The target is a CARD domain-containing protein: MRESFEKQKRLLHDRYGAFSMEDRRRILCYLRKKNILTYRQMERLKHELLRLESKRVQCELDGNEVQAEAVESKILKKKEQFLKVLAQNKK

The starting binder is a nanobody, numbered sequentially along its chain: QVQLVESGGGLVQAGGSLRLSCAASGSAWVPWFWGWYRQAPGKQRELVAAIIIFQQWTYADSVKGRFTLSRDNAKNTVYLQMNSLKPEDTAVYYCNVENDSAYWGQGTQVTVSS

Backbone model:
């Protein structure tokens, strides 16, 4: 379970790296102009990821590994959502 | 593997400025998160400033207008320019990056005297 989860994180990272910084900026700029609802969802997702990253950090500092892993699972799902939108708008 | 090297901390008088640097190993990766946290004695570590997902920027409310985060892609380095420093900014500042995993720097002390 933990090793499968870490493998999923590595695969997600590789998919993320397939987008250049300029490609990703262009996609977000396009969404802001052509699909404001999706752009606003991406902004909300950004704020959620910030909150979850901060929570994960605090859980790790407190030694609460169970809660830290639960938060990491939520982070992974949010990152997958982000990549889905990017892939749908790659061109 | 990512290795982070922090520099630029020190002692400064209130109203002064410091610039923190965080250099990352590796040239071909693009992080989900790259930024700075800080931790004062007896307090929780808090986010200060970060570049998040595709060069979107964020700052803690307490530092907006005073701190500026920037990135030099050629040097694979982020900088935190800290102006108008207050005693309340005294803390250990930690660089943090998230790629396939979370990586932390060793921390650099910033002390602001009144």
């Amino acid at each position: 379970m933990r090793e499968s989860f870490e493998k999923q994180k590595r695969l997600l990272h590789d998919r993320y790296g397939a987008f250049s910084m300029e490609d990703r900026r262009r996609i977000l700029c396009y969404l802001r102009k052509k699909n404001i609802l999706t752009y606003r969802q991406m902004e909300r997702l950004k704020h959620e990821l910030l909150r979850l990253e901060s929570k994960r950090v605090q859980c790790e500092l407190d030694g609460n590994e169970v809660q830290a892993e639960a938060v990491e699972s939520k982070i992974l799902k949010k990152k997958e959502q982000f990549l889905k939108v990017l892939a749908q708008n790659k061109k | 593997q990512v290795q982070l090297v922090e520099s630029g901390g020190g002692l400064v008088q209130a109203g002064g400025s410091l610039r923190l640097s965080c250099a990352a190993s590796g040239s071909a990766w693009v992080p989900w998160f790259w930024g700075w946290y800080r931790q004062a004695p007896g307090k929780q570590r808090e986010l200060v400033a970060a570049i998040i997902i595709f060069q979107q920027w964020t700052y803690a409310d307490s530092v907006k207008g005073r701190f500026t985060l920037s990135r030099d892609n050629a040097k694979n380095t982020v900088y935190l320019q800290m102006n108008s420093l207050k005693p309340e900014d005294t803390a250990v500042y930690y660089c943090n990056v998230e790629n396939d995993s979370a990586y932390w720097g060793q921390g650099t002390q910033v002390t602001v005297s009144s």

All structures here, and every gain or loss in affinity, are computed estimates rather than measurements.

What does Q56→N do in the binder's CDR2 loop? Q56 hydrogen-bonds to the target's E43 and rests against its K46. The replacement is expected to enhance affinity, and this mutant becomes the incumbent, the design that subsequent mutants build on and are compared with. N56 still touches K46 and now hydrogen-bonds to it instead of E43, while the binder's I53 loses contact with the target's L49. The shorter amide may simply be better placed to meet the lysine.

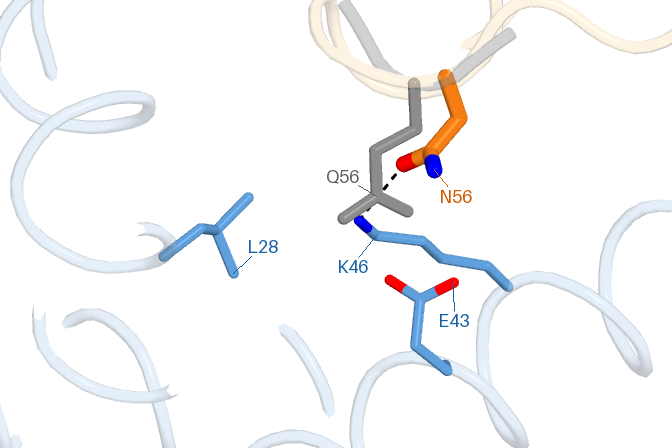
Q56→N beside the target's E43 and K46, with the old side chain in gray, the new one in orange and target residues in blue. Only one of the repeated predictions is pictured each time, with dashes for its possible hydrogen bonds; the text goes by what most predictions agree on, which may be fewer bonds.

How do V30→I and W32→N fare together in CDR1? V30 lies against the target's Y16 and R24, and W32 against its Y16, K79, F82 and L83. The mutant is a poorer predicted binder and is set aside. It cannot be placed reliably on the target. Asparagine offers little of tryptophan's broad nonpolar surface, which is a plausible cause, though the extra bulk at position 30 could contribute.

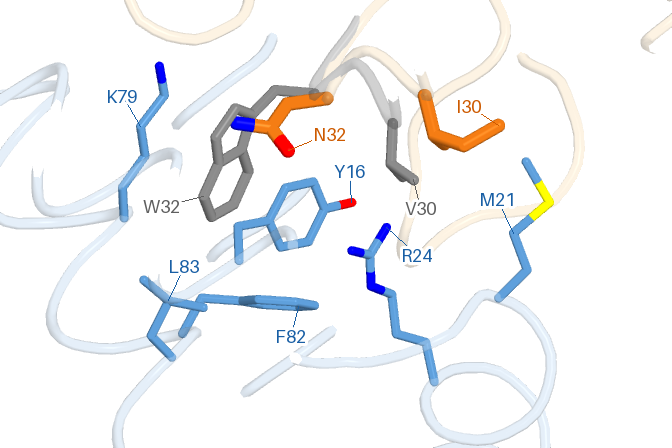
V30→I and W32→N overlaid on the incumbent's pose, near the target's Y16, R24, K79, F82 and L83.

What about W32→P with F33→Y? In this stretch of CDR1, W32 covers the target patch around Y16 and F82, whereas F33 only grazes the target's L50. The pair is expected to reduce affinity sharply, and no dependable complex emerges. Proline removes the large ring and constrains the backbone, probably a greater disturbance than adding a hydroxyl at position 33.

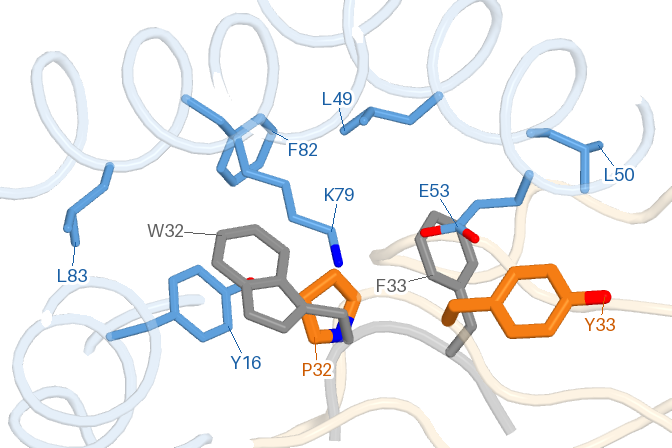
W32→P and F33→Y with the target's Y16, L50, K79, F82 and L83.

How does the binder respond to W32→F and I53→S? W32 in CDR1 and I53 in CDR2 both touch the target's F82, and I53 also leans on its K46. This is a much poorer predicted binder, with an uncertain binding position. Both replacements shrink side chains around the same target phenylalanine, so they may leave a hydrophobic patch poorly covered.

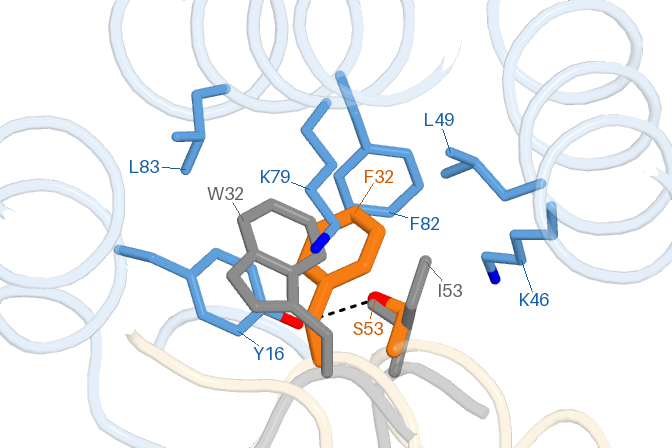
W32→F and I53→S around the target's Y16, K46 and F82.

What comes of pairing F54→V in CDR2 with D100→W in CDR3? F54 sits against the target's M21 and R24, and D100 against its H13. Predicted affinity falls steeply, and the mutant finds no convincing fit. Valine may be too short to reach the former partners of F54, or tryptophan too bulky beside H13; the two effects cannot be separated.

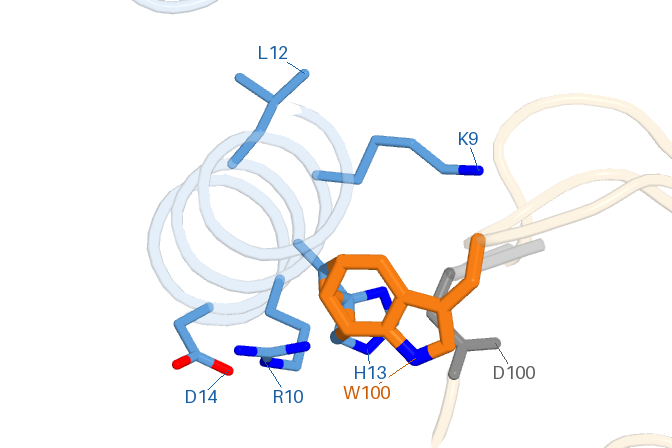
D100→W near the target's K9, L12 and H13.

Next, what is the effect of W32→Y with Q55→G? W32 has its usual target neighbors, Y16, K79, F82 and L83, while Q55 in CDR2 touches the target's R25. The result is a far poorer predicted binder whose placement is unresolved. Tyrosine is aromatic but smaller and more polar than tryptophan, and glycine could make CDR2 too flexible.

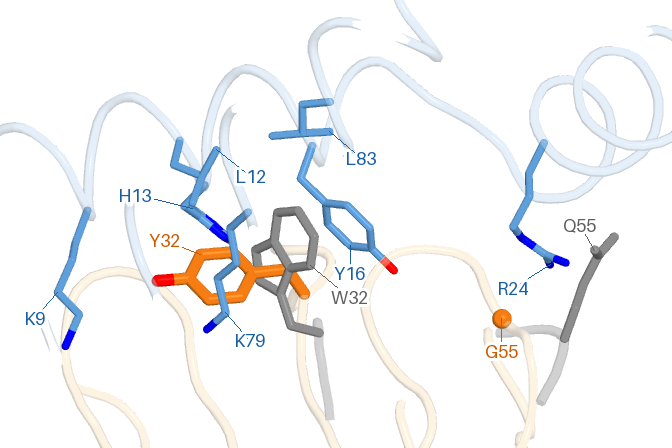
W32→Y and Q55→G, with target residues including Y16, R24, K79 and L83.

And if W32→Y is combined with D100→G instead? These positions face the target's Y16 patch and its H13, respectively. This pair, too, is expected to reduce affinity greatly, and it yields no trustworthy pose. W32→Y is common to both mutants, which casts suspicion on it, although each also introduces a glycine that could do harm of its own.

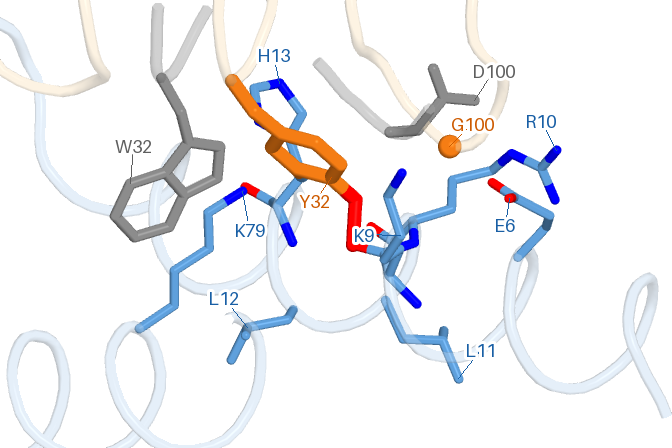
W32→Y and D100→G near the target's L12, H13 and K79.

What happens with F54→D and D100→E? In the incumbent, the ring of F54 meets the target's M21 and R24, and D100 touches its H13. The mutant is a much better predicted binder and becomes the incumbent. D54 stays against M21 and forms a salt bridge with R24, while E100 keeps the H13 contact. Elsewhere, the binder's E98 gains a salt bridge with the target's R56, the backbone of its A28 hydrogen-bonds to H13, and its F33 meets the target's E53. Giving R24 an oppositely charged partner is an appealing explanation, but the longer acid at position 100 may share the credit.

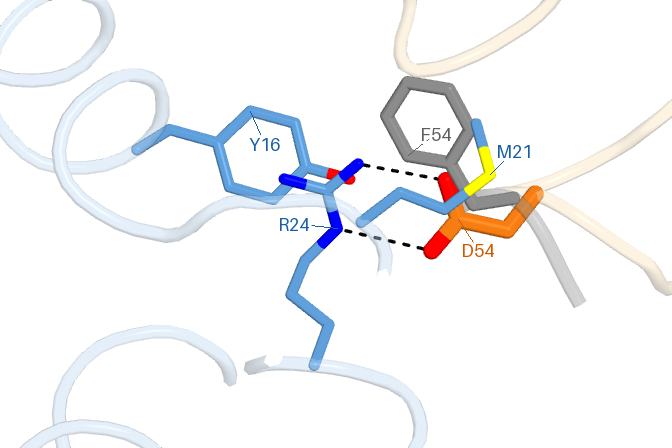
F54→D beside the target's Y16, M21 and R24.

How do W32→D and N56→K affect this design? W32 now contacts the target's L12, Y16, L49, K79 and F82, and N56 lies against its K46. A large drop in affinity is expected, and the modelled complex is unreliable. Aspartate brings a charge to a mostly nonpolar patch, while the new lysine would sit near the target's own lysine. Either could be costly.

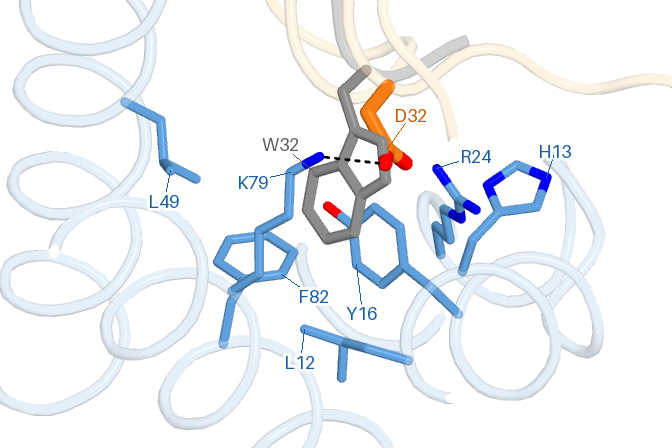
W32→D among the target's L12, Y16, L49, K79 and F82.

What do F33→Q in CDR1 and N99→Y in CDR3 bring? F33 touches the target's L50 and E53, and N99 rests on its H13 and hydrogen-bonds to it. Together they are expected to enhance affinity, and both pass into the new incumbent. Q33 keeps the same neighbors, and Y99 lies against H13 without the hydrogen bond. The binder's framework residue L47 gains contact with the target's L50 and S54, and the backbone of its I53 hydrogen-bonds to the target's K46. In exchange, A28 loses its bond to H13, and W32 no longer reaches L12 or L49. Glutamine may suit the partly charged surroundings, and tyrosine may offer H13 a broader face, but neither is tested alone.

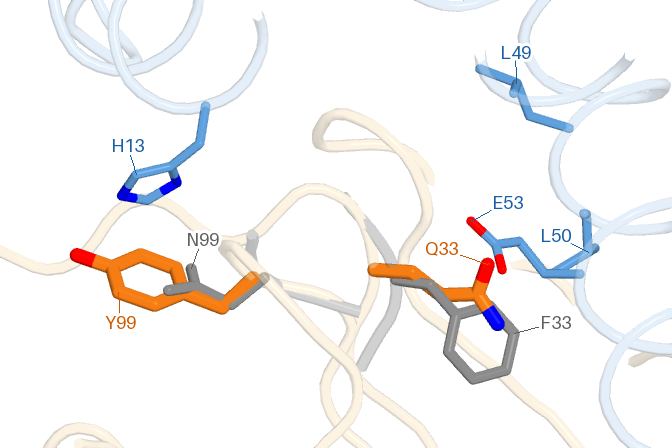
F33→Q and N99→Y with the target's H13, L50 and E53.

Where do Q33→L and E98→W lead? Q33 contacts the target's L50 and E53. E98, in CDR3, forms a salt bridge with the target's R56 but also presses against the like-charged E53. The mutant is a far poorer predicted binder, so the incumbent stays. L33 only brushes L50, while W98 lies against the target's E53, I75 and K79. The salt bridge is gone, as is the I53 backbone bond to K46. The new nonpolar contacts and the relief of charge repulsion apparently do not make up for these losses.

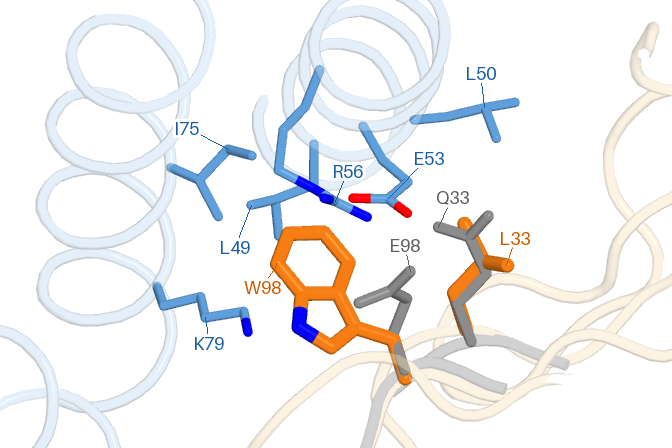
Q33→L and E98→W near the target's L50, E53, R56, I75 and K79.

What about two conservative replacements, W32→F and E100→D? W32 here touches the target's Y16, K79 and L83, and E100 its H13. They are expected to reduce affinity substantially, and the binder has no well-defined position. Aspartate at 100 was compatible with a defined complex in the starting design, so the smaller ring at 32 is the likelier culprit, though shortening the acid may add to the loss.

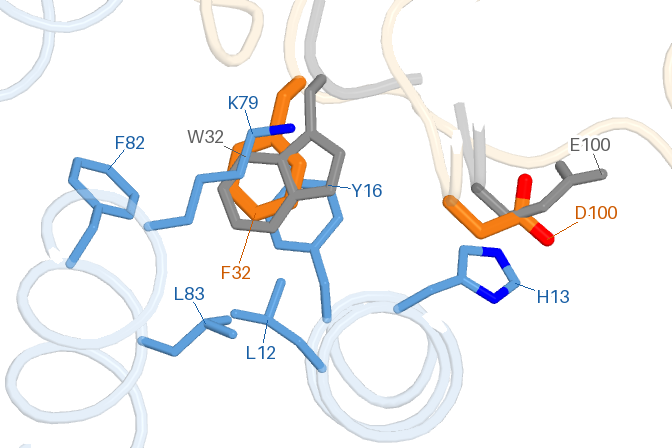
W32→F and E100→D beside the target's H13, Y16, K79 and L83.

How does I53→F fare alongside A102→S? I53 fits against the target's K46 and F82 and bonds to K46 through its backbone, while A102 in CDR3 scarcely reaches the target's R56. This makes a much poorer predicted binder. F53 keeps both neighbors and adds the target's Y16, but the backbone hydrogen bond disappears, and the binder's Q55 and W57 lose touch with the target's K46 and H47. S102 remains peripheral. The larger ring may push CDR2 out of its seat.

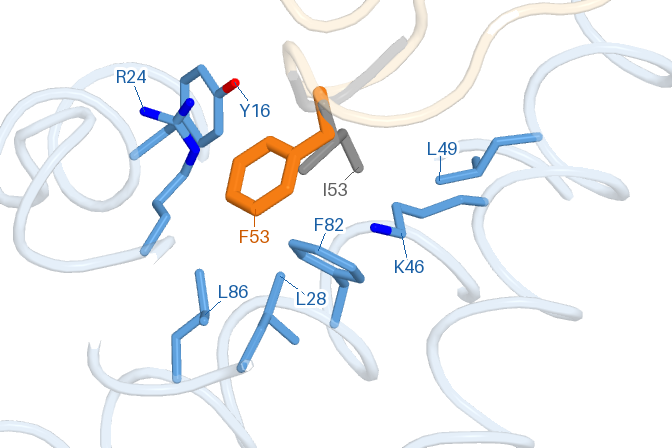
I53→F among the target's Y16, K46 and F82.

What follows from P31→V and D54→Y? P31 in CDR1 makes only glancing contact with the target's Y16, and D54 holds the salt bridge to its R24. Predicted affinity is greatly reduced. V31 gains a backbone hydrogen bond to Y16, but Y54 merely skims the target's M21 and R25, and the I53 backbone bond to K46 is lost. The result fits a preference for an acid opposite R24, although removing the proline could also loosen CDR1.

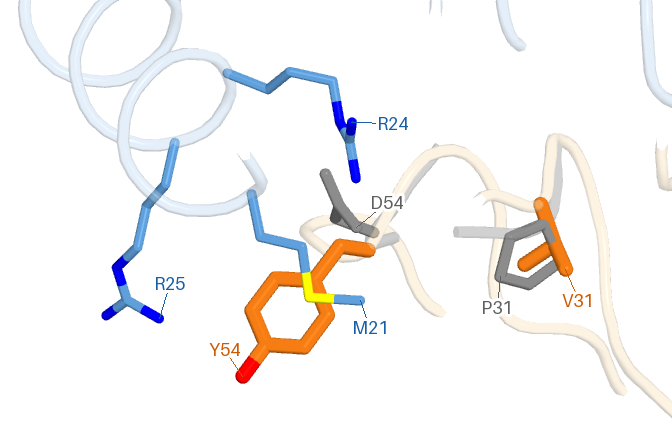
P31→V and D54→Y, with the target's M21, R24 and R25.

What do I53→Q and Q55→R do to CDR2? Both original residues touch the target's K46, and I53 also meets its F82. The mutant is a far poorer predicted binder. Its pose shifts, leaving Q53 in faint contact with the target and R55 close to the positive charge of K46, and D54 loses its salt bridge to R24. Charge repulsion and weaker nonpolar packing may both help dislodge the loop.

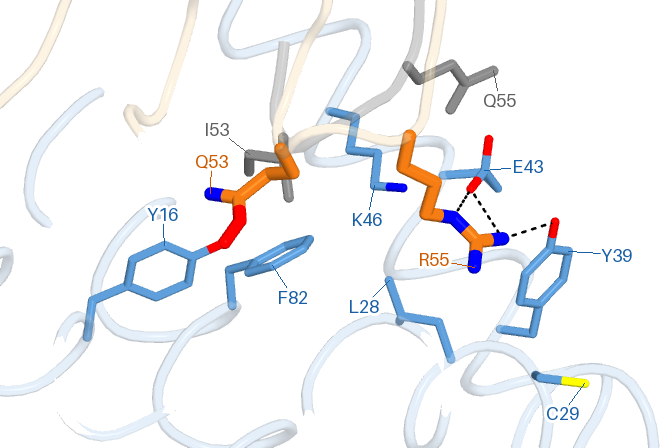
I53→Q and Q55→R near the target's Y16, E43, K46 and F82.

How about I52→R with I53→V in the same loop? I52 lies against the target's K46 and L50, and I53 against its K46 and F82. The pair is expected to reduce affinity heavily, and no credible binding arrangement appears. Arginine would put a long, positive side chain between a lysine and a leucine, and valine may be slightly too short to fill isoleucine's place.

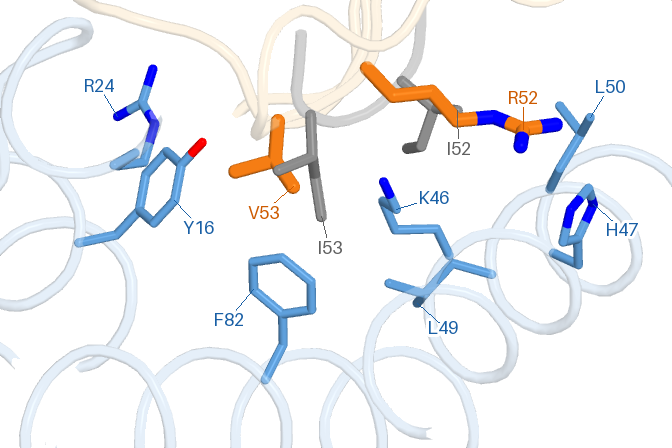
I52→R and I53→V beside the target's K46, L50 and F82.

What does W32→E do on its own? The tryptophan rests on the target's Y16, K79 and L83. This single replacement gives a much poorer predicted binder. The pose changes, and E32 forms a salt bridge with the target's R24 instead of covering the old patch. The binder's V30 leaves Y16, and the I53 backbone bond to K46 breaks. With no second replacement involved, this is the clearest sign that W32 anchors the binder and that a new salt bridge does not compensate for it.

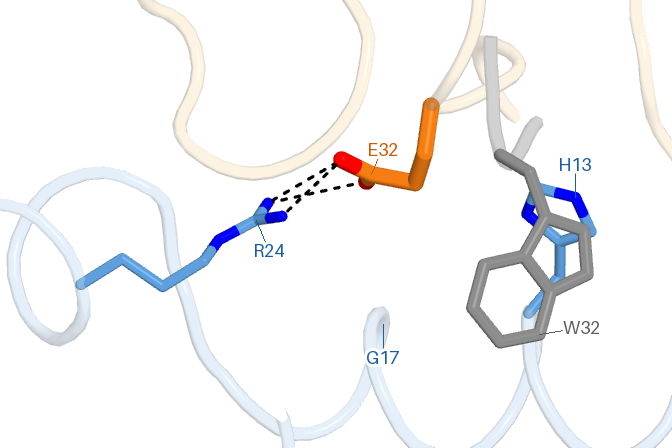
W32→E with the target's H13, G17 and R24, and the previous binder overlaid on the new pose.

The best design overall carries F33→Q, F54→D, Q56→N, N99→Y and D100→E. It is a far better predicted binder than the starting nanobody, and its interface is modelled with confidence.

Its sequence is: QVQLVESGGGLVQAGGSLRLSCAASGSAWVPWQWGWYRQAPGKQRELVAAIIIDQNWTYADSVKGRFTLSRDNAKNTVYLQMNSLKPEDTAVYYCNVEYESAYWGQGTQVTVSS

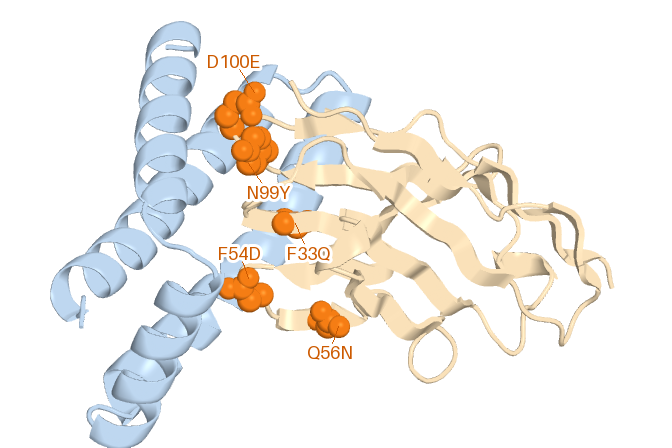
The final complex, with the target in pale blue, the binder in pale orange and the side chains that differ from the start as orange spheres.

For this target, the predictions favor a nonpolar core with well-matched charges around it. The core is tryptophan at binder position 32, against the target's Y16, K79 and L83, and isoleucines at 52 and 53, against its K46, L50 and F82. Every mutant that replaces one of these is a poorer predicted binder, even when the substitute is similar, though most carry a second change. The binder's Y37, R45, L47, W57, Y59 and W104 extend the contact along the target helix from H47 to L61, but are never varied.

Around the core, the predictions favor acids at binder positions 54 and 98, paired with the target's R24 and R56. They also favor glutamine at 33 beside the target's L50 and E53, tyrosine at 99 and glutamate at 100 against its H13, and asparagine at 56. Of these preferences, only the last rests on a single replacement. They disfavor positive charges near the target's K46, smaller or charged residues at binder position 32, and added bulk that comes at the expense of a salt bridge or the backbone hydrogen bond from I53 to K46.